# Helical minibinder interface on an ArsR-type domain

The target was an HTH arsR-type domain-containing protein from an unclassified Candidatus Melainabacteria organism; the sequence used may be just one domain of it.

Target sequence: MLLPGIINAYMGNRKKILEKAPEEQINSVSNLFSILSHPIRVKILWFLKKKKSLNVHQIQNELNISQSNVSQHLSLLKINKLVTEERRGKEVYYSLTETKKISKVLVSALHLIGYQLAINSELLSTYSGILSFWA

Starting binder, 92 residues: SKLEELETFREHAEGFIAVAEKLTKQAKAQGDEKVEKTAKGNKDEASNAKDDAEDAEDDVDDISEEEYDERADKILDALLAVGFSALDIMNN

This is the structural model for those sequences.
């Protein structure tokens, strides 16, 4: 028969492991949301889904912003493994690293926002000031 | 699984249909013909995406991985387009 202290130590050790693993995953999820929290970066991801690959000039034209601004956003997306680059002659082309997975994240976010607003339409006009406060 | 993925796509499409229907009614009440036309188009595109997901569910055991990936990609394109269009309407 096992001593109660041995069983307690096993369960305590398991709880510690689980708490540490969720904390690292929570931080990774939080970082992803911070990368996705800029409208320019969301637009870049959408255009790359639609067009498969684009160079900086094409992205600049779609967004009507400076080349340095586009390059900064692309650098953040690249560092975080959301886009990859390929040289084609003198130009660098960008594409999504995980097209299906990134697309599903965006669709889920759009559904959550749109579905909640549509379901609570009678509350929408009352809560519009509150939603603006959080934005 | 592919069936779970397609069920999720269908659920997203159904959500976007509901949003498009609400936006259509609101635009009608406001007399905004341009927004009404866009919202009706969103409903049609979301309905087509729902049908495409249902068709893929029916075909899932009979199609290649490459054909499945192409059909899923098309459904995701439609869902993204409708979702962004709906939010553009609601934010304006």
């Amino acid at each position: 028969m096992l001593l109660p202290g041995i069983i307690n130590a096993y369960m305590g050790n398991r709880k510690k492991i689980l708490e540490k693993a969720p904390e690292e995953q929570i931080n990774s999820v939080s970082n992803l949301f911070s990368i996705l929290s800029h409208p320019i970066r969301v637009k870049i991801l959408w255009f790359l889904k639609k067009k498969k690959s684009l160079n900086v000039h094409q992205i600049q034209n779609e967004l009507n912003i400076s080349q340095s601004n586009v390059s900064q956003h692309l650098s953040l997306l690249k560092i975080n493994k959301l886009v990859t680059e390929e040289r084609r002659g003198k130009e660098v082309y960008y594409s999504l690293t995980e097209t299906k997975k990134i697309s599903k994240v965006l669709v889920s976010a759009l559904h959550l926002i749109g579905y909640q607003l549509a379901i609570n339409s009678e509350l929408l006009s009352t809560y519009s000031g509150i939603l603006s406060f959080w934005a | 699984s592919k069936l779970e993925e397609l069920e999720t796509f269908r659920e997203h499409a159904e959500g976007f249909i509901a949003v498009a229907e609400k936006l259509t009614k609101q635009a009608k009440a406001q007399g905004d013909e341009k927004v009404e036309k866009t919202a009706k188009g969103n409903k049609d595109e979301a309905s087509n995406a729902k049908d495409d997901a249902e068709d893929a569910e029916d075909d899932v055991d009979d199609i290649s991985e490459e054909e499945y990936d192409e059909r899923a990609d098309k459904i995701l394109d439609a869902l993204l387009a409708v979702g962004f269009s709906a939010l553009d309407i609601m934010n304006n």

The site was almost entirely helical. It included the target's nonpolar V42, W46, L106, V107 and L110, the lysines K49, K50, K52, K100 and K104, and a stretch from H111 to S125. The binder faced it with helices 1 and 3.

All structures were modelled, and every verdict on binding is a computed prediction, not a measurement. Each variant was made from, and compared with, the best design at that point, called the current lead. Edits always refer to binder residues.

## The rim and the W46 patch

Q26→Y/A72→T/L87→G was predicted to be helpful and became the current lead. On helix 1, Q26 had only grazed target S121, whereas the longer tyrosine rested against S125. On helix 3, T72 formed a hydrogen bond to target K100, which alanine's methyl group could not offer. G87 gave up leucine's contacts with target L110 and I113, and binder L80 lost touch with target K49. The new contacts may have outweighed these losses, but no single edit could be credited.

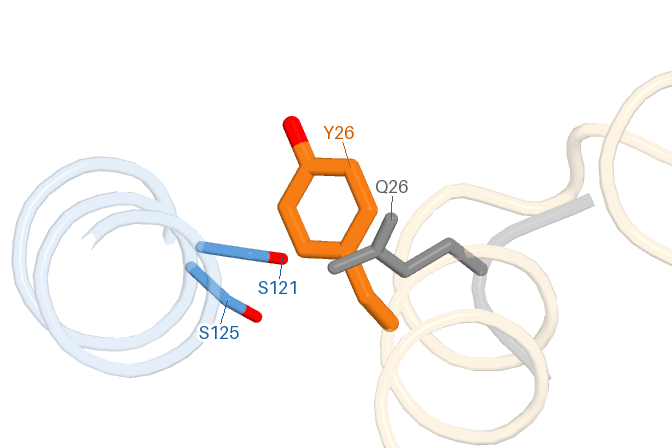
Q26→Y beside target S121 and S125, with the old side chain in gray, the new one in orange and target residues in blue. The close-ups each come from a single predicted structure, whose polar contacts are dashed; some don't hold up in repeat predictions, and the text doesn't count them.

F84→E, on helix 3, was predicted to be very harmful. The phenyl ring had lain against target V42, W46 and L110, and with glutamate the binder could not be placed reliably. A charge was probably costly to bury on so nonpolar a patch.

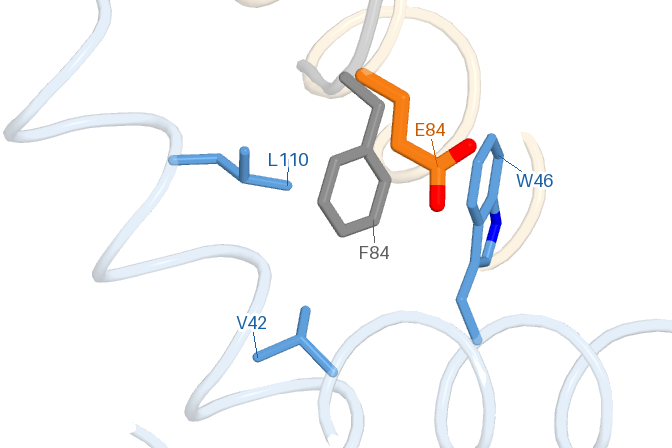
F84→E laid onto the earlier design's pose, with target V42, W46 and L110.

Y68→R, also on helix 3, came out as strongly harmful. The tyrosine had only brushed target K100, and arginine made no lasting contact, although binder Y26 gained one with target S121. These small shifts did not explain the drop; repulsion between arginine and the nearby lysine is one possibility.

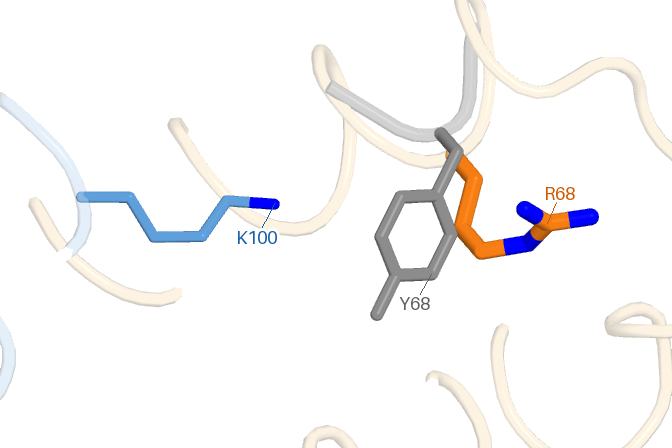
Y68→R near target K100.

For K22→I/Q30→L/G87→I, the prediction was harmful, and the current lead stayed. On helix 1, I22 kept the contact with target A118 but lost the lysine's salt bridge to E122, while L30 lost a faint contact with S128. I87 gained a contact with target I113. The missing charge pair was a plausible cause, though it was not tested alone.

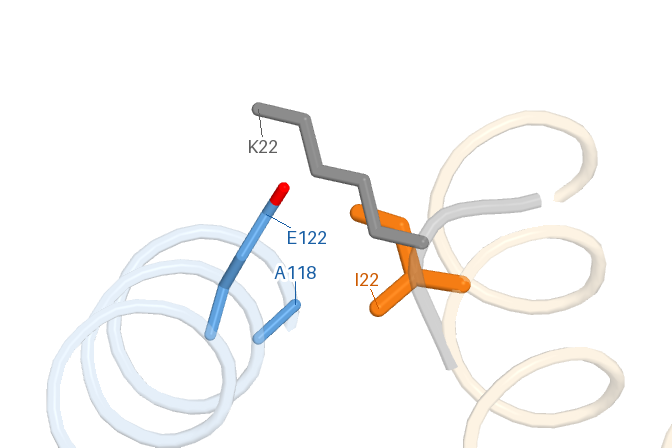
K22→I with target A118 and E122.

V35→A was predicted to be helpful and was carried forward into the current lead. Neither side chain at this helix 2 position made steady contact with the target. Binder Y26 gained a contact with target S121, but that had also happened with Y68→R, so the contacts did not explain the gain. Alanine favors helices more than valine does and may have steadied the binder's fold.

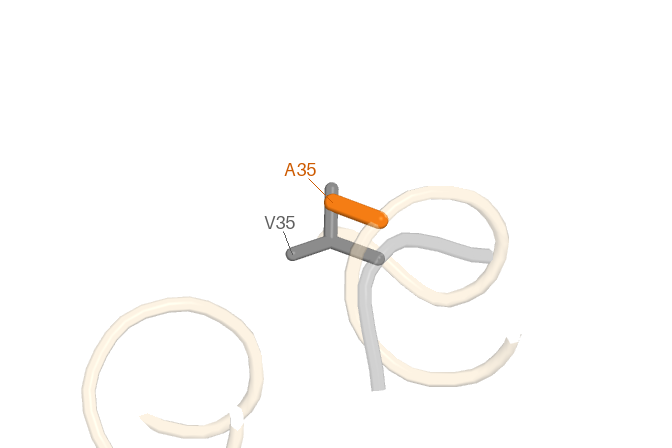
V35→A, with no target residue close enough to be drawn.

## Helix 3 across W46 and V107

L80→S was predicted to be severely harmful. Leucine had nestled among target W46, L106 and V107, whereas the small, polar serine only skimmed the area and probably left it underfilled. Binder D73 and L76 picked up new contacts, but on helix 1, E5 lost its salt bridge to target K100 and H12 its hydrogen bond to target H111.

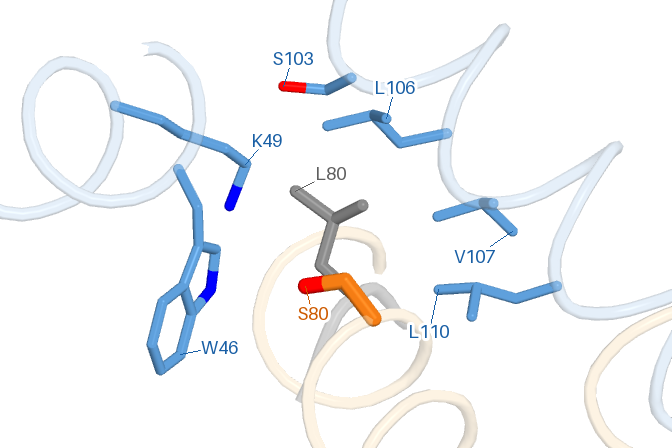
L80→S among target W46, L106, V107 and L110.

E11→S/D73→A/L80→V also proved very harmful in the prediction, and no trustworthy binding pose emerged. E11 had been marginal, just reaching target H111. Alanine could not replace D73's salt bridges to target K49 and K52, and valine, though nonpolar, has less reach than L80. Either of these last changes could have mattered most.

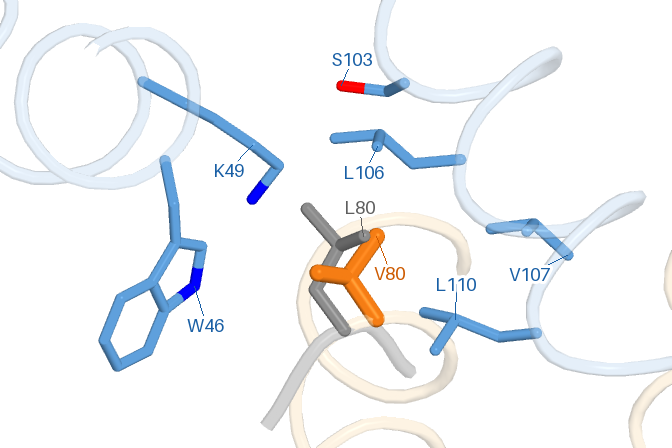
L80→V with target W46, L106, V107 and L110.

F84→L was predicted to do great harm. Leucine still met target W46 and L110 but no longer reached V42. Being hydrophobic was apparently not enough, and the patch seemed to need the ring's length and broad face.

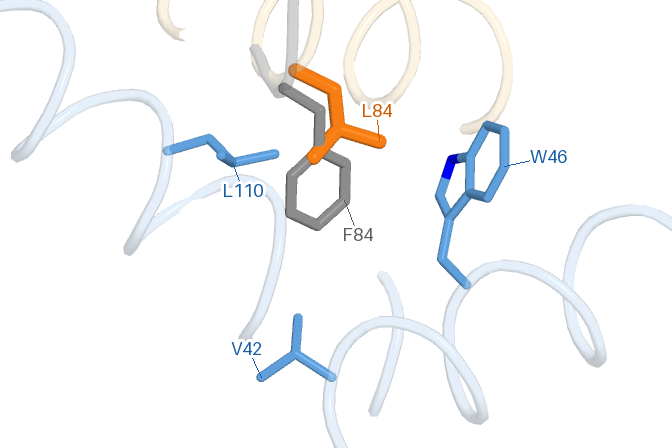
F84→L against target V42, W46 and L110.

With L80→D, the predicted effect was again highly harmful, and the complex could not be modelled with confidence. Aspartate branches much as leucine does, but it would bring a carboxylate against target W46, L106 and V107, which offer nothing to balance the charge.

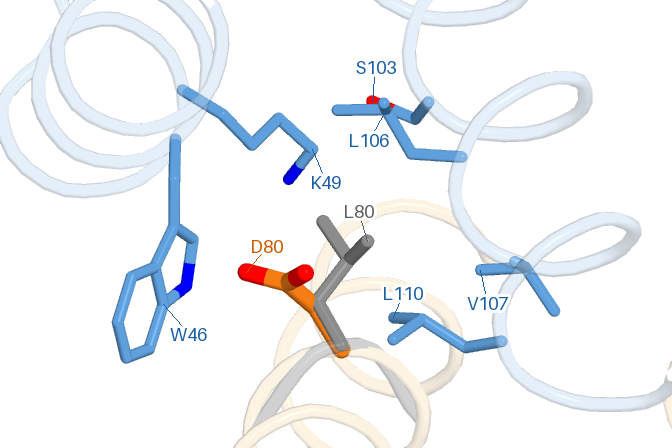
L80→D laid onto the earlier design's pose, near target W46, L106 and V107.

## The lysine flanks and the H111 face

E5→L, near the start of helix 1, was predicted to be very harmful. Glutamate had formed salt bridges with target K100 and K104, and without it the binder's placement became uncertain. Leucine could in principle lie along a lysine's hydrocarbon stem but cannot pair with its charged tip, which suggests that the charge mattered.

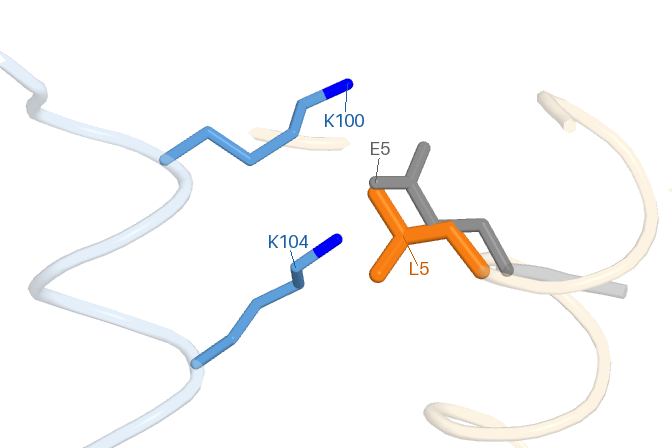
E5→L laid onto the earlier design's pose, with target K100 and K104.

A large harmful effect was predicted for D73→T. This helix 3 aspartate had paired with target K49 and K52 and also made a backbone hydrogen bond with K49. Threonine held no lasting contact, and binder E5 no longer lay snugly against target K100. A neutral hydroxyl seemed a poor substitute for an acid here.

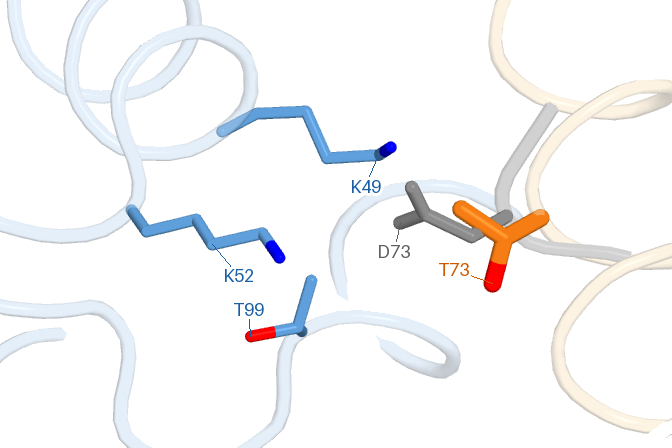
D73→T near target K49, K52 and T99.

F16→T, on helix 1, was likewise computed to be strongly harmful. The ring had covered target L110 and H111, while threonine made no stable contact. Binder H12 also lost its hydrogen bond to H111, so the ring may have helped hold the neighboring turn of helix in place.

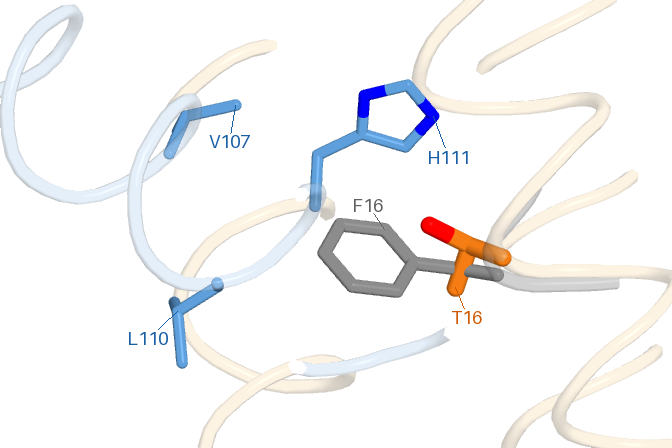
F16→T facing target V107, L110 and H111.

F16→H/Y68→W/M90→G was predicted to be very harmful. The smaller, more polar H16 only grazed target L110 and H111. Near the end of helix 3, M90 had lain across target L117, N120 and S121, of which glycine kept just a faint touch on L117. W68 stayed as peripheral as tyrosine, and binder E5 lost its hold on target K100. Thinner packing at positions 16 and 90 may have been responsible, but the edits could not be separated.

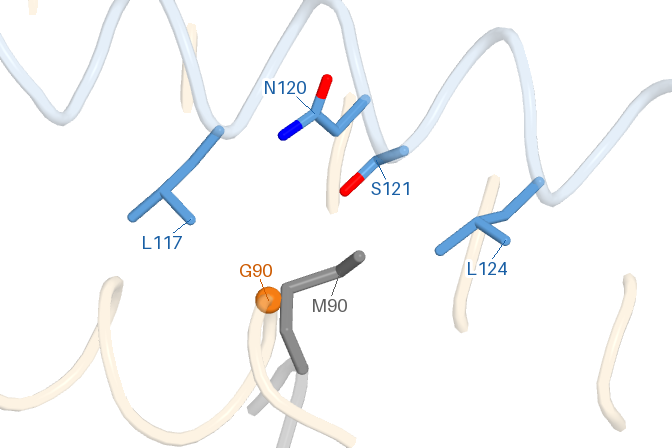
M90→G with target L117, N120, S121 and L124.

The prediction for E5→D/D73→T/L76→Y was severely harmful, with no dependable pose. D5 kept the charge but shortened the reach toward target K100 and K104. Y76 put a bulkier ring where leucine had fitted against target K100 and S103. Since D73→T had been very harmful alone, this said little about the other edits.

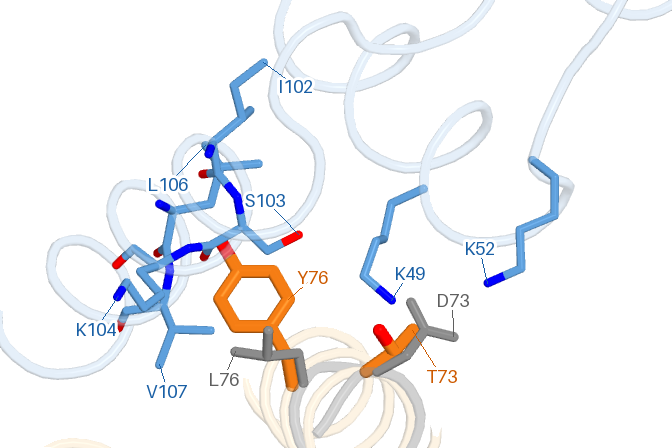
L76→Y and D73→T laid onto the earlier design's pose, with target K49, K52, S103 and K104.

E5→L/D73→N/D77→N was predicted to be highly harmful and left the binder's position unresolved. It neutralized the acids facing target K100 and K104 (E5), K49 and K52 (D73), and K49 (D77). Asparagine keeps aspartate's shape but cannot form salt bridges. E5→L alone could have accounted for the result, however, so the cost of the amides remained unknown.

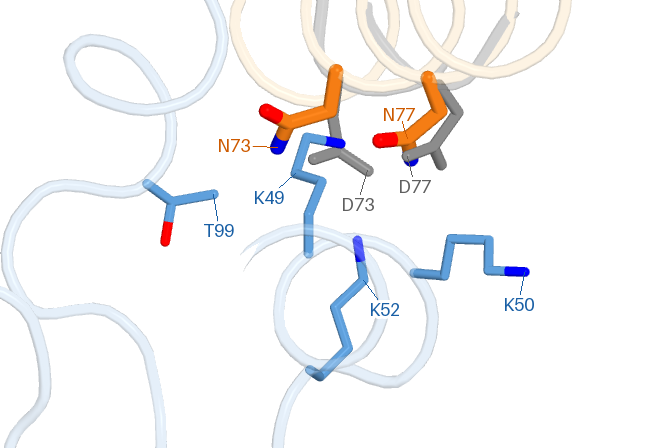
D73→N and D77→N laid onto the earlier design's pose, near target K49, K50 and K52.

## Where charged and nonpolar surfaces meet

E5→T/G83→K/F84→K came out as very harmful, again without a credible modelled pose. T5 removed the acid facing target K100 and K104. K83 added a long, charged side chain where glycine had sat near target L110, and K84 replaced the ring on V42, W46 and L110. Positive charges probably suited neither that nonpolar surface nor the lysines around it.

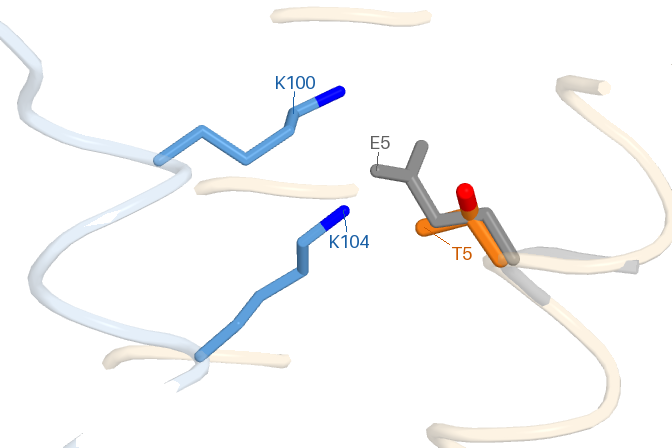
E5→T laid onto the earlier design's pose, beside target K100 and K104.

F9→T/D69→R/A81→E was predicted to be strongly harmful. On helix 3, E81 did form a salt bridge with target K50 and met W46 more fully than alanine had. However, T9 on helix 1 lost the ring's contact with target K104, R69 replaced an acid close to target K100, and binder T72 lost its hydrogen bond to that lysine. Any benefit from E81 was apparently outweighed.

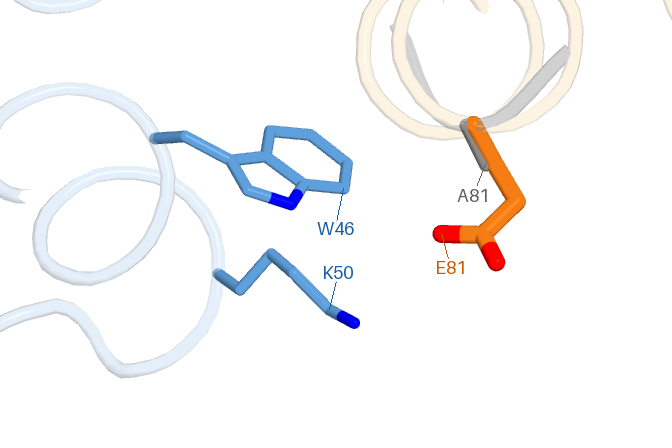
A81→E with target W46 and K50.

F84→M, too, was very harmful by prediction. Like leucine, methionine kept target W46 and L110 but missed V42. Binder L76 gained a contact with target K104, while D73 lost its backbone hydrogen bond with target K49. A flexible nonpolar chain did not seem able to stand in for the ring.

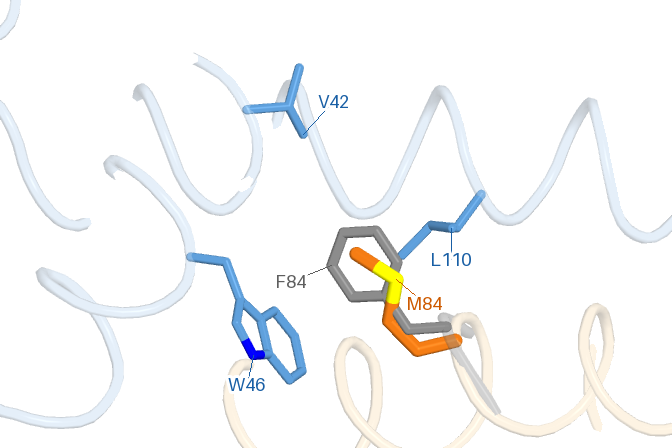
F84→M against target V42, W46 and L110.

L79→D, on helix 3, was predicted to cause substantial harm. Aspartate still touched target V107, as leucine had, and binder F16 now reached it too, but H12 lost its hydrogen bond to target H111. Setting a charge against valine was probably unfavorable even though the contact survived.

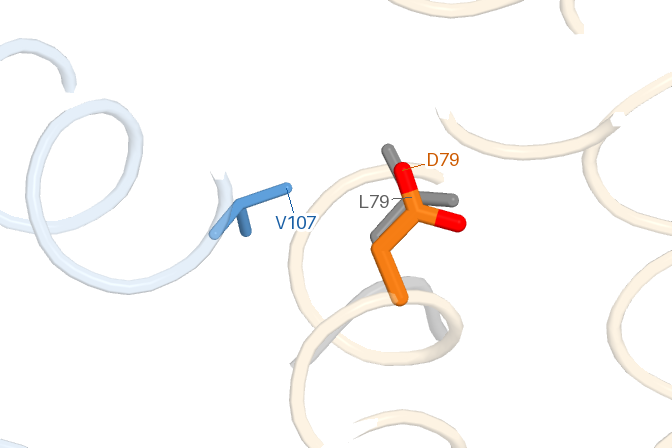
L79→D next to target V107.

## The resulting interface

The best design carried Q26→Y/V35→A/A72→T/L87→G. It was predicted to be far better than the start, with a confidently modelled interface in which Y26 lay against target S121 and L124.

Final binder sequence: SKLEELETFREHAEGFIAVAEKLTKYAKAQGDEKAEKTAKGNKDEASNAKDDAEDAEDDVDDISEEEYDERTDKILDALLAVGFSAGDIMNN

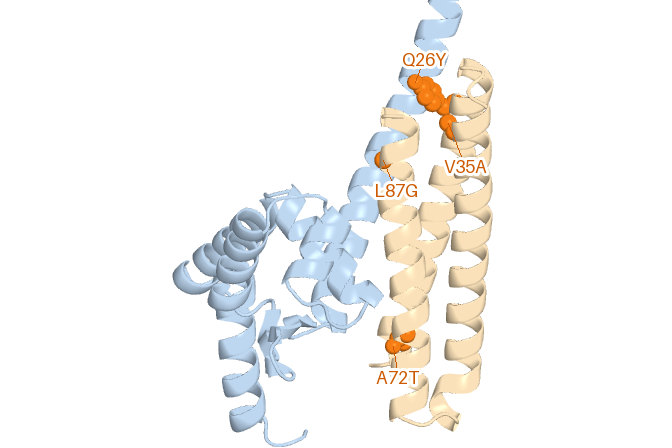
The whole final complex, with the target in pale blue, the binder in pale orange and side chains that differ from the start as orange spheres.

The predictions favored large nonpolar binder side chains in the center of the site: F84 over target V42, W46 and L110, L80 among W46, L106 and V107, L79 on V107, and F16 on L110 and H111. They also favored acids facing the flanking lysines, with binder E5 at target K100 and K104 and binder D73 at K49 and K52.

Support was less direct for binder F9, K22, L76, D77 and M90, which were only changed in combination, and for H12, which was never edited. Y26, T72 and G87 were favored as a group, and A35 away from the interface.

By these predictions, a binder should avoid charged or small polar residues on the nonpolar center, even leucine or methionine in place of F84, the loss of the acids at positions 5 and 73, and probably added positive charge near target K100.